Designing a nanobody against a Roadblock/LAMTOR2 domain protein

The target is a Roadblock/LAMTOR2 domain-containing protein from an unclassified member of the Acidobacteriota. Its site combines a helical face, the neighbouring strands and several loops, mixing hydrophobic and charged side chains.

Target sequence: MKIEERFQDILDKVRDLGAIMLLDKEGEMILMAKKAELDDYDVELFGAQMAVLLAKEIEEKNMNFLFLKGEGGSSATLLLEHHYFLSMYFTGRSFAGYAEKWMEELATHVNEEFF

Starting nanobody: EVQLQASGGGLVQPGGSLRLSCAASGITFSFGTVSWYRQAPGKQREVVATITRRGISFYQDSVEGRFTISRDMAKNTVYLQMNSLKPEDTAVYFCNALIKIDRILAYWGQGTQVTVSS

A model of the two together, with the target as the first chain:
């Protein structure tokens, strides 16, 4: 299954998952799948922000994961090989543990097939 | 030329409150996403809070419920209201902004010192 199809498959199966994003360290969007009600520009800008912030933290904290939560949902962002980032935006309450499992499985797939 | 300036820091006792401001020139925050991050002496930088272009806010777990990020579009300013301050909140606080024109552009501001001490 191609990475694009895998993103959409996960998006369709996880109710509170609003978007899945693959980004480079400058925050440029490589691949995106999102729910139709979300605006492309807003998702792209949010994913870019998460990638850029995590890239900065890696340089200083040796950290590979960033989790944020708030009124509008939550966000989980993970460092991939070759300085790419996988980011997920959730519209519901925090699902850090659940999100982490999905992200780890998808990250393994992306690392094996994209690179 | 884009400049971001964080201000409003100071010395406060544990349990106290401060409000930080991030003022921008050369860009309009209505087109961007703004984050607060901090760096304590001898420690690494960490993300504190983010507000999206739509005004949706997100927080690091250690500050959620105590800190509130907000914005005033008329003043082109983003705020960080910090309540129930603890000694571990002592740091230089910075803001950053991202916009997208043809590509992603990131801007990093100068910081303001927050000290929480008896």
């Amino acid at each position: 299954m191609k990475i694009e199809e895998r993103f959409q498959d996960i998006l369709d199966k996880v109710r509170d998952l609003g978007a899945i994003m693959l980004l480079d360290k400058e925050g440029e969007m490589i691949l995106m799948a999102k729910k139709a009600e979300l605006d492309d520009y807003d998702v792209e800008l949010f994913g870019a922000q998460m990638a850029v912030l995590l890239a900065k933290e890696i340089e200083e904290k040796n950290m590979n994961f960033l989790f944020l939560k708030g009124e509008g949902g939550s966000s989980a962002t993970l460092l991939l090989e070759h300085h790419y980032f996988l980011s997920m935006y959730f519209t519901g309450r925090s699902f850090a543990g659940y999100a982490e499992k999905w992200m780890e499985e998808l990250a393994t797939h992306v690392n094996e097939e994209f690179f | 030329e884009v400049q971001l300036q964080a201000s409003g820091g100071g010395l406060v006792q544990p349990g106290g409150s401060l409000r930080l401001s991030c003022a921008a020139s050369g860009i309009t925050f209505s087109f961007g996403t703004v984050s607060w991050y901090r760096q304590a002496p001898g420690k690494q930088r960490e993300v504190v809070a983010t507000i999206t272009r739509r005004g949706i806010s997100f927080y690091q777990d250690s500050v959620e419920g105590r800190f509130t990020i907000s914005r005033d579009m008329a003043k082109n300013t983003v705020y960080l209201q910090m309540n129930s301050l603890k000694p571990e909140d002592t740091a230089v606080y910075f803001c950053n902004a991202l916009i997208k024109i043809d590509r992603i552009l990131a801007y990093w501001g100068q910081g303001t010192q927050v000290t929480v001490s008896s």

Residues are numbered sequentially along each chain, not by an antibody scheme, and every swap is in the binder. All structures and outcomes here come from computation, not experiment. Each variant is compared with the working design, the best one so far.

The Y59F and K100W variant should bind far less tightly than the working design. Originally, binder Tyr59 in CDR2 makes a backbone hydrogen bond with target Lys69, while Lys100 in CDR3 contacts target Tyr41 and forms a salt bridge with Glu44. The variant has no reliable pose. Losing that charge pair may matter, but the swaps cannot be separated.

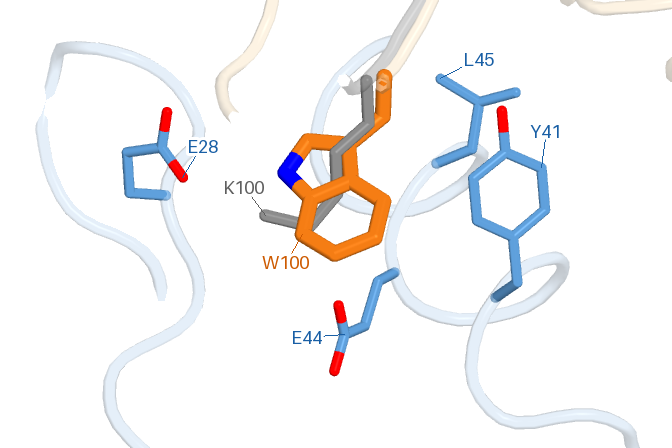
K100W near target Glu28, Tyr41, Glu44 and Leu45, with the old side chain gray, the new one orange and the target blue. Throughout, dashed lines are the polar contacts of just the one model drawn; the text follows the consensus of the predictions, so the two can differ.

With S57T, predicted binding deteriorates sharply. Binder Ser57 in CDR2 only grazes target Gly70, Glu71 and Gly72, and the threonine version cannot be placed with confidence. Such light contacts do not explain the drop.

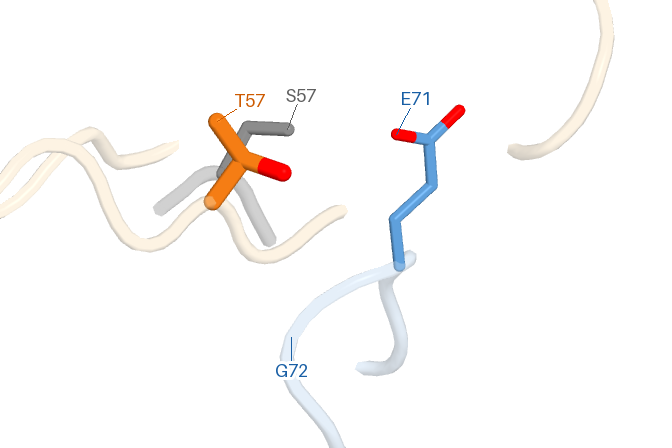
S57T beside target Glu71 and Gly72.

Under I99Q, interaction with the target is expected to be about unchanged, so Ile99 stays. Either side chain at this CDR3 position just brushes target Leu45, which may be why polarity matters little.

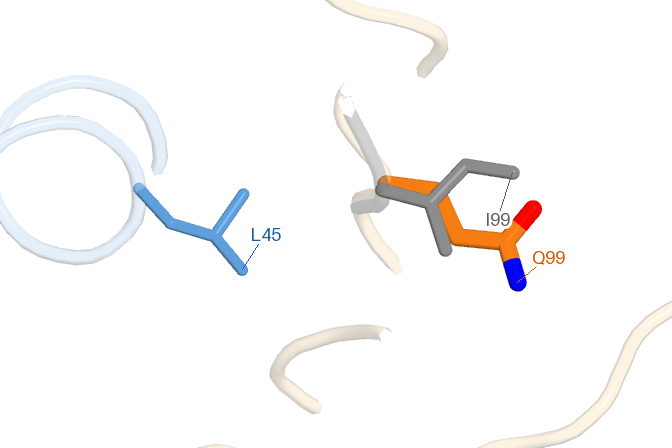
I99Q beside target Leu45.

The L98V variant should bind more tightly, and it becomes the working design. Binder Leu98 in CDR3 rests against target Ala48, Gln49 and Val52; valine keeps only the last two. A shorter side chain may sit more comfortably against the helix, although no new contact accounts for the gain.

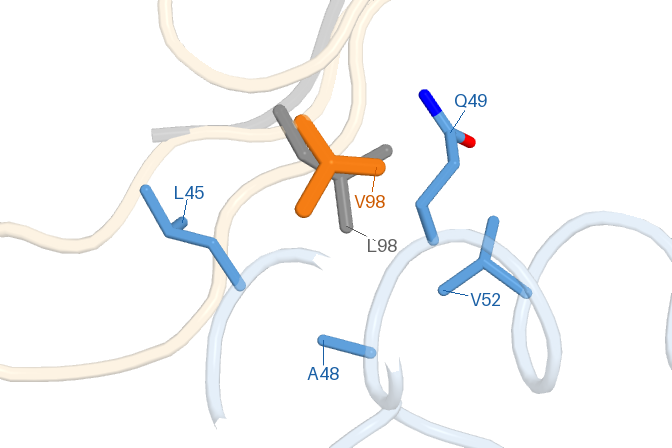
L98V with target Leu45, Ala48, Gln49 and Val52.

With F58Y, predicted binding holds steady, and phenylalanine is retained. Both rings at this CDR2 position nestle among target Phe46, Leu68, Gly73 and Tyr89. The new hydroxyl allows a hydrogen bond to Tyr89, but contact with target Ser74 disappears, as do two binder contacts elsewhere, so the changes may cancel.

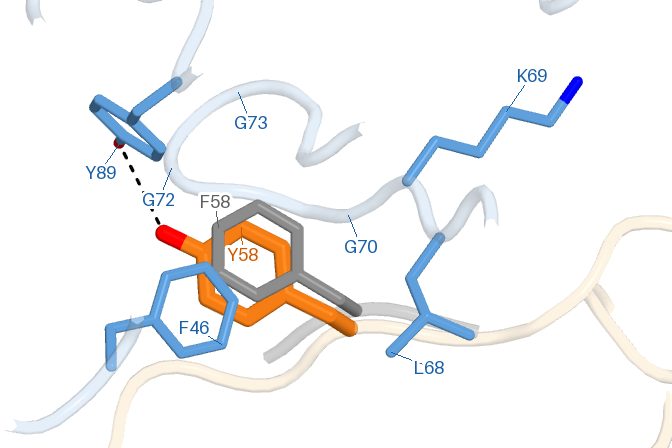
F58Y among target Phe46, Leu68, Lys69, Gly73 and Tyr89.

Under R53L and V98I, the modelled interaction is strongly disfavoured. In CDR2, leucine still touches target Tyr41 but gives up the arginine's salt bridges to Asp39 and Asp42. Binder Ile98 meets target Gln49 and Val52 just as valine does. Lost charge or added bulk could be responsible; neither is tested alone.

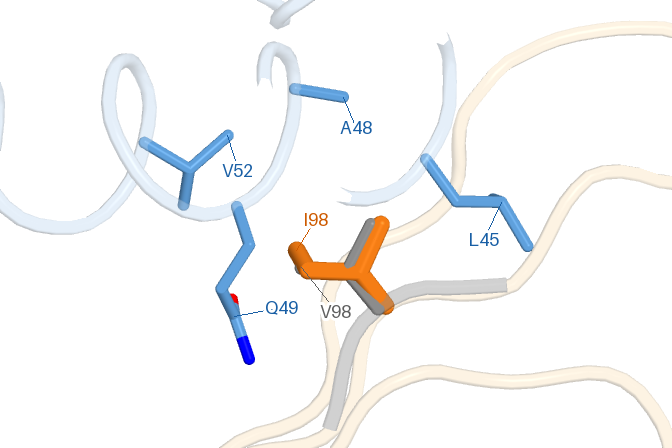
V98I with target Leu45, Ala48, Gln49 and Val52.

The R103I variant should bind less tightly. Position 103 of CDR3 makes only glancing contact with target Glu28 before and after. Charges attract over a distance, so arginine may help near this acidic loop without forming a salt bridge.

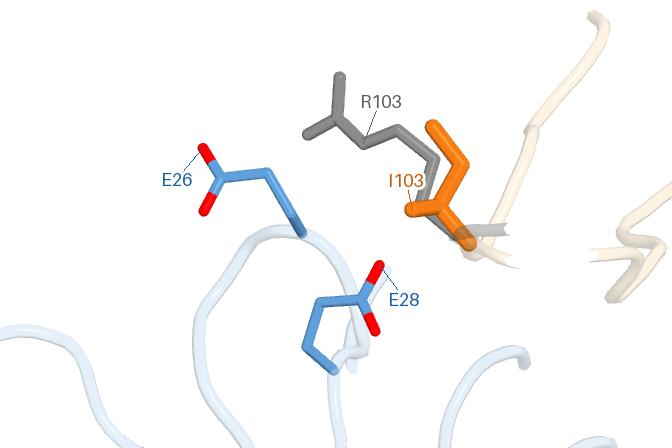
R103I near target Glu26 and Glu28.

With R54Q, predicted binding weakens. Binder Arg54 in CDR2 forms a salt bridge with target Asp42. Glutamine stays against that residue and hydrogen-bonds to it, but a neutral amide is probably a poorer partner for the carboxylate.

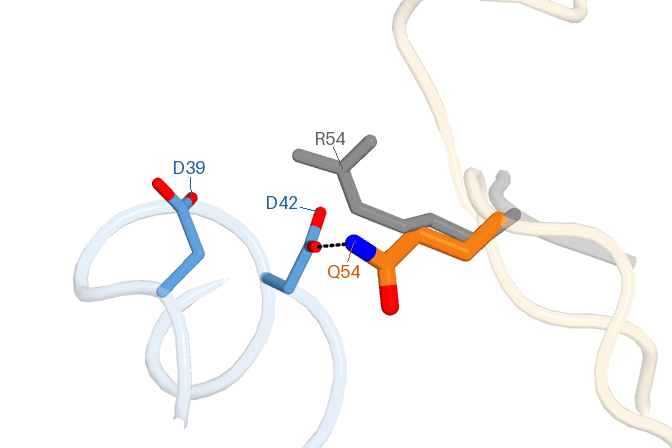
R54Q near target Asp39 and Asp42.

Under Y59N, the computed interaction is disfavoured. Asparagine preserves the backbone hydrogen bond to target Lys69, which needs no particular side chain, so the contacts leave the loss unexplained.

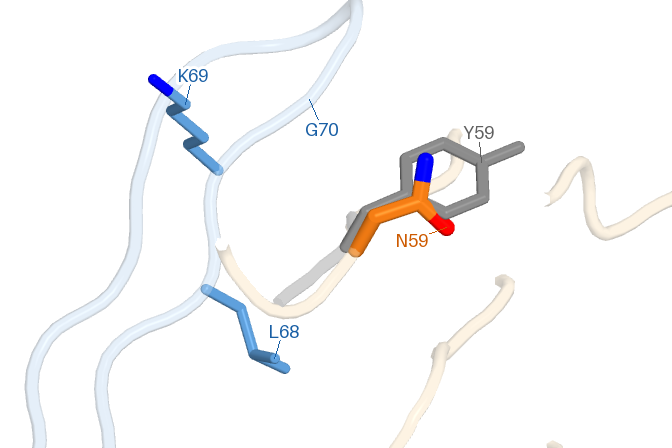
Y59N beside target Leu68, Lys69 and Gly70.

The Y59V variant should also bind less tightly. The bond to target Lys69 again survives, though framework Arg45 of the binder loses contact with target Glu57. Since polar and hydrophobic replacements both suffer, tyrosine may be supporting the binder's own local structure.

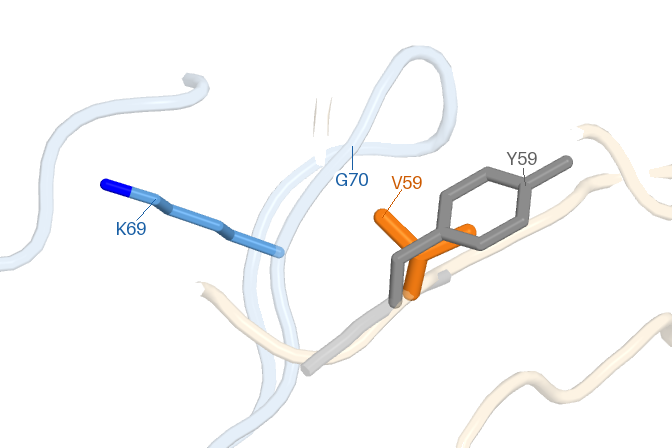
Y59V beside target Lys69 and Gly70.

With R54S and I104K, predicted binding falls steeply. Binder Ser54 offers target Asp42 a hydrogen bond in place of the salt bridge. In CDR3, Ile104 lies against target Gly27, Glu28 and Ala48 and makes a backbone hydrogen bond to Glu28, whereas lysine holds no stable contact. Both losses plausibly contribute. A nearby acid evidently does not guarantee lysine a partner.

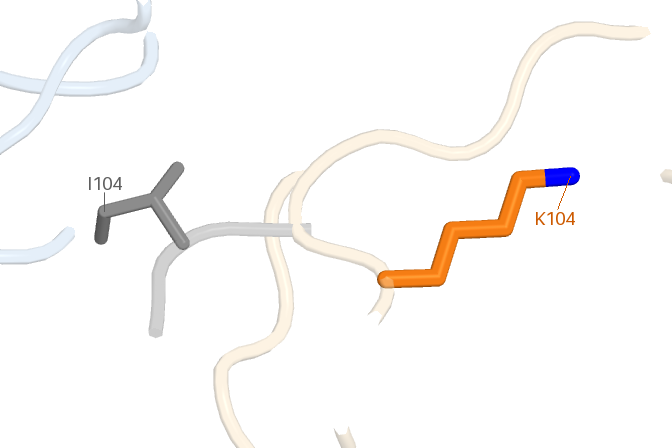
I104K, with the old binder laid onto the new pose and no target residue close enough to draw.

Under T33W, the modelled interaction is heavily disfavoured. Binder Thr33 in CDR1 touches target Gln49 and makes a backbone hydrogen bond to it. Tryptophan also reaches target Leu45, Phe46 and Met50, but that bond is lost, and binder Thr50 and Thr52 lose their contacts with Met50 and Phe46. The large ring probably crowds out its neighbours.

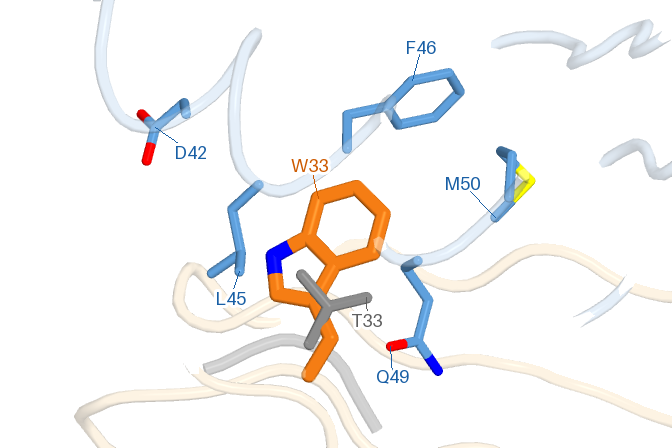
T33W with target Asp42, Leu45, Phe46, Gln49 and Met50.

The T33V variant should bind more tightly, and it is carried forward. Valine has nearly the shape of threonine, with a methyl replacing the hydroxyl. It keeps the backbone bond to target Gln49 and adds contact with Leu45 and Phe46, suggesting that this spot suits a small hydrophobic group.

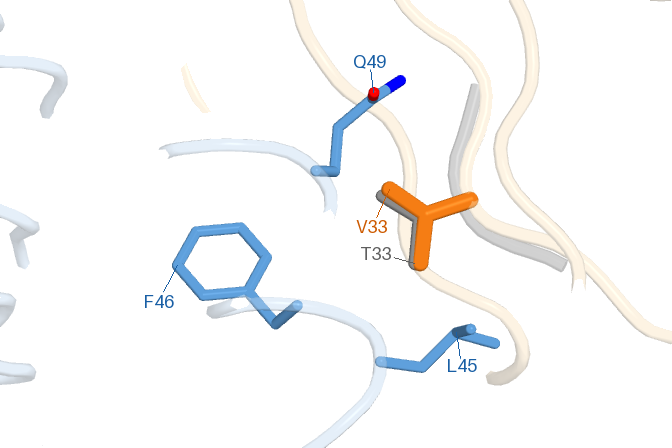
T33V with target Leu45, Phe46 and Gln49.

With T52P and I99V, predicted binding holds steady, and neither is kept. Proline in CDR2 leans on target Phe46 as threonine does, and binder Val99 still only skims target Leu45. Binder Arg54 gains a salt bridge to target Asp39, among other shifts, without net benefit.

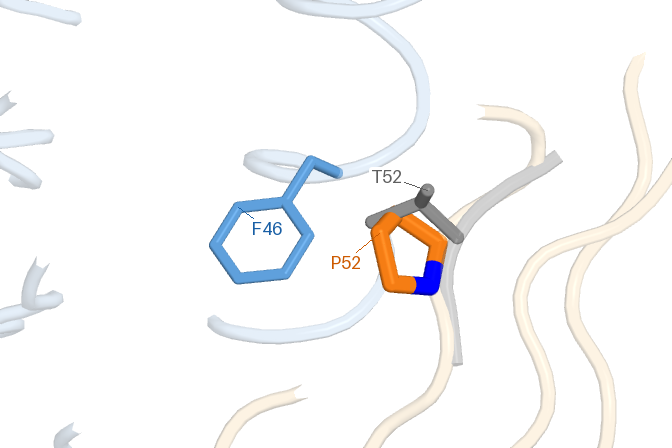
T52P beside target Phe46.

Under T52S and I56R, the computed interaction is favoured, and both enter the working design. Serine maintains the contact with target Phe46. Also in CDR2, Ile56 scarcely reaches target Gly72, while the longer arginine hydrogen-bonds to target Tyr89. That bond is a plausible contributor, but the credit belongs to the pair.

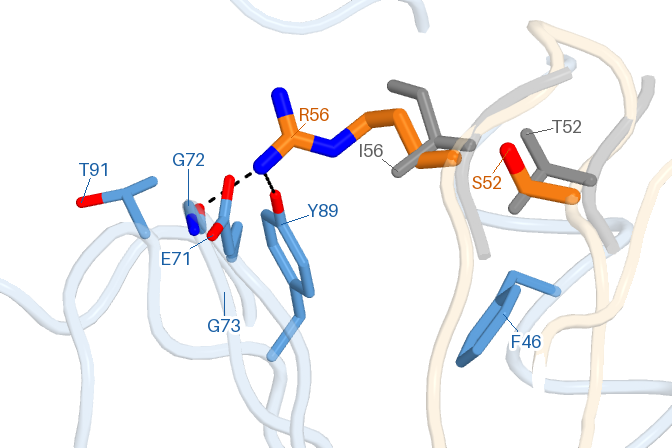
I56R and T52S with target Phe46, Glu71, Gly72, Gly73 and Tyr89.

The A97D and A106S variant should bind far less tightly. In CDR3, Ala97 lightly touches target Gln49 and Ala106 sits against target Val52. No dependable pose emerges after the swaps. Polar groups, especially a charged one, may be costly to accommodate here, though neither swap can be singled out.

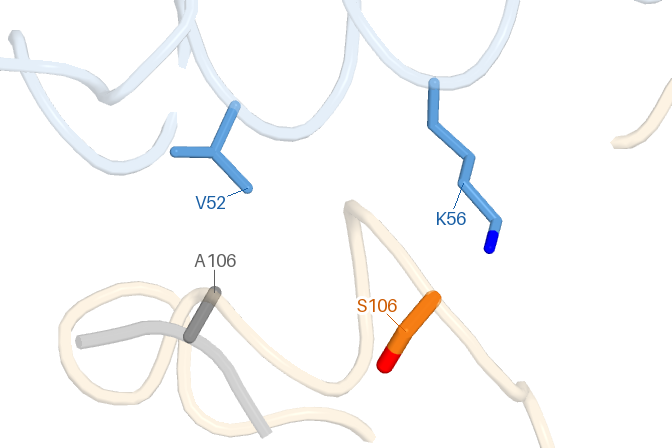
A106S near target Val52 and Lys56, with the variant laid onto the earlier design's pose.

With R53V, predicted binding stays level, so arginine remains. Valine keeps the contacts with target Tyr41 and Leu45. Binder positions 53 and 54 both lose their salt bridges to target Asp42, but their backbones and binder Ser52 now hydrogen-bond to it, apparently compensating. The charge at 53 is therefore dispensable in this design, a caution against blaming R53L for the earlier drop.

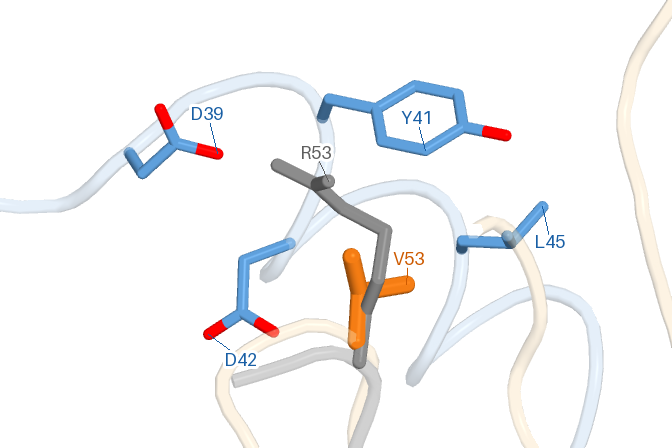
R53V with target Asp39, Tyr41, Asp42 and Leu45.

Under R53V and S57T, the interaction is again expected to be about unchanged, and the pair is not adopted. The same hydrogen bonds form around target Asp42, and binder Thr57, like serine, only grazes target Gly70 and Glu71. S57T is tolerated here despite its earlier large predicted loss, so its effect seems to depend on the surrounding sequence.

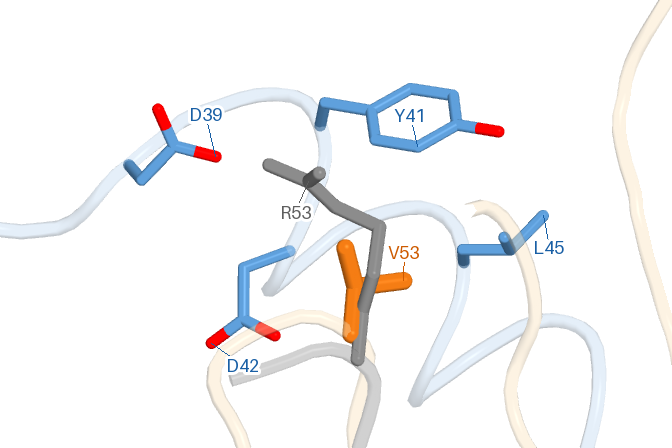
R53V, in the variant also carrying S57T, with target Asp39, Tyr41, Asp42 and Leu45.

The best design overall carries T33V, T52S, I56R and L98V. It is predicted to bind far better than the start, with a confidently modelled interface.

Final nanobody: EVQLQASGGGLVQPGGSLRLSCAASGITFSFGVVSWYRQAPGKQREVVATISRRGRSFYQDSVEGRFTISRDMAKNTVYLQMNSLKPEDTAVYFCNAVIKIDRILAYWGQGTQVTVSS

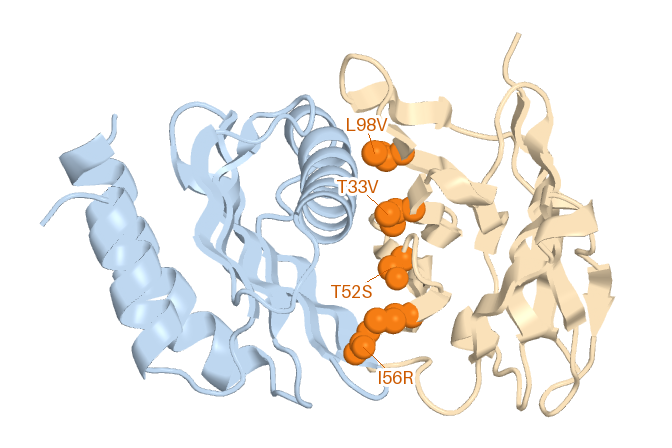
The final complex, with the target pale blue, the binder pale orange and the changed side chains as orange spheres.

Against the target's helical face at Leu45, Phe46, Gln49 and Val52, the predictions favor compact hydrophobic side chains, with valine at binder positions 33 and 98. They favor an aromatic ring at 58 among target Phe46, Leu68 and Tyr89, serine at 52 together with arginine at 56, and tyrosine at 59. Along the acidic edge they favor keeping binder Arg54 opposite target Asp42 and Arg103 near Glu28, while positions 53 and 99 are more forgiving.

The binder's framework also contributes throughout, with Val47 and Trp108 covering target Leu53 and Arg45 pairing with target Glu60, though these positions are untested. The predictions argue against tryptophan at 33 and against small replacements for Tyr59. On the weaker evidence of paired swaps, they also favor leaving binder Ala97, Lys100, Ile104 and Ala106 as they are.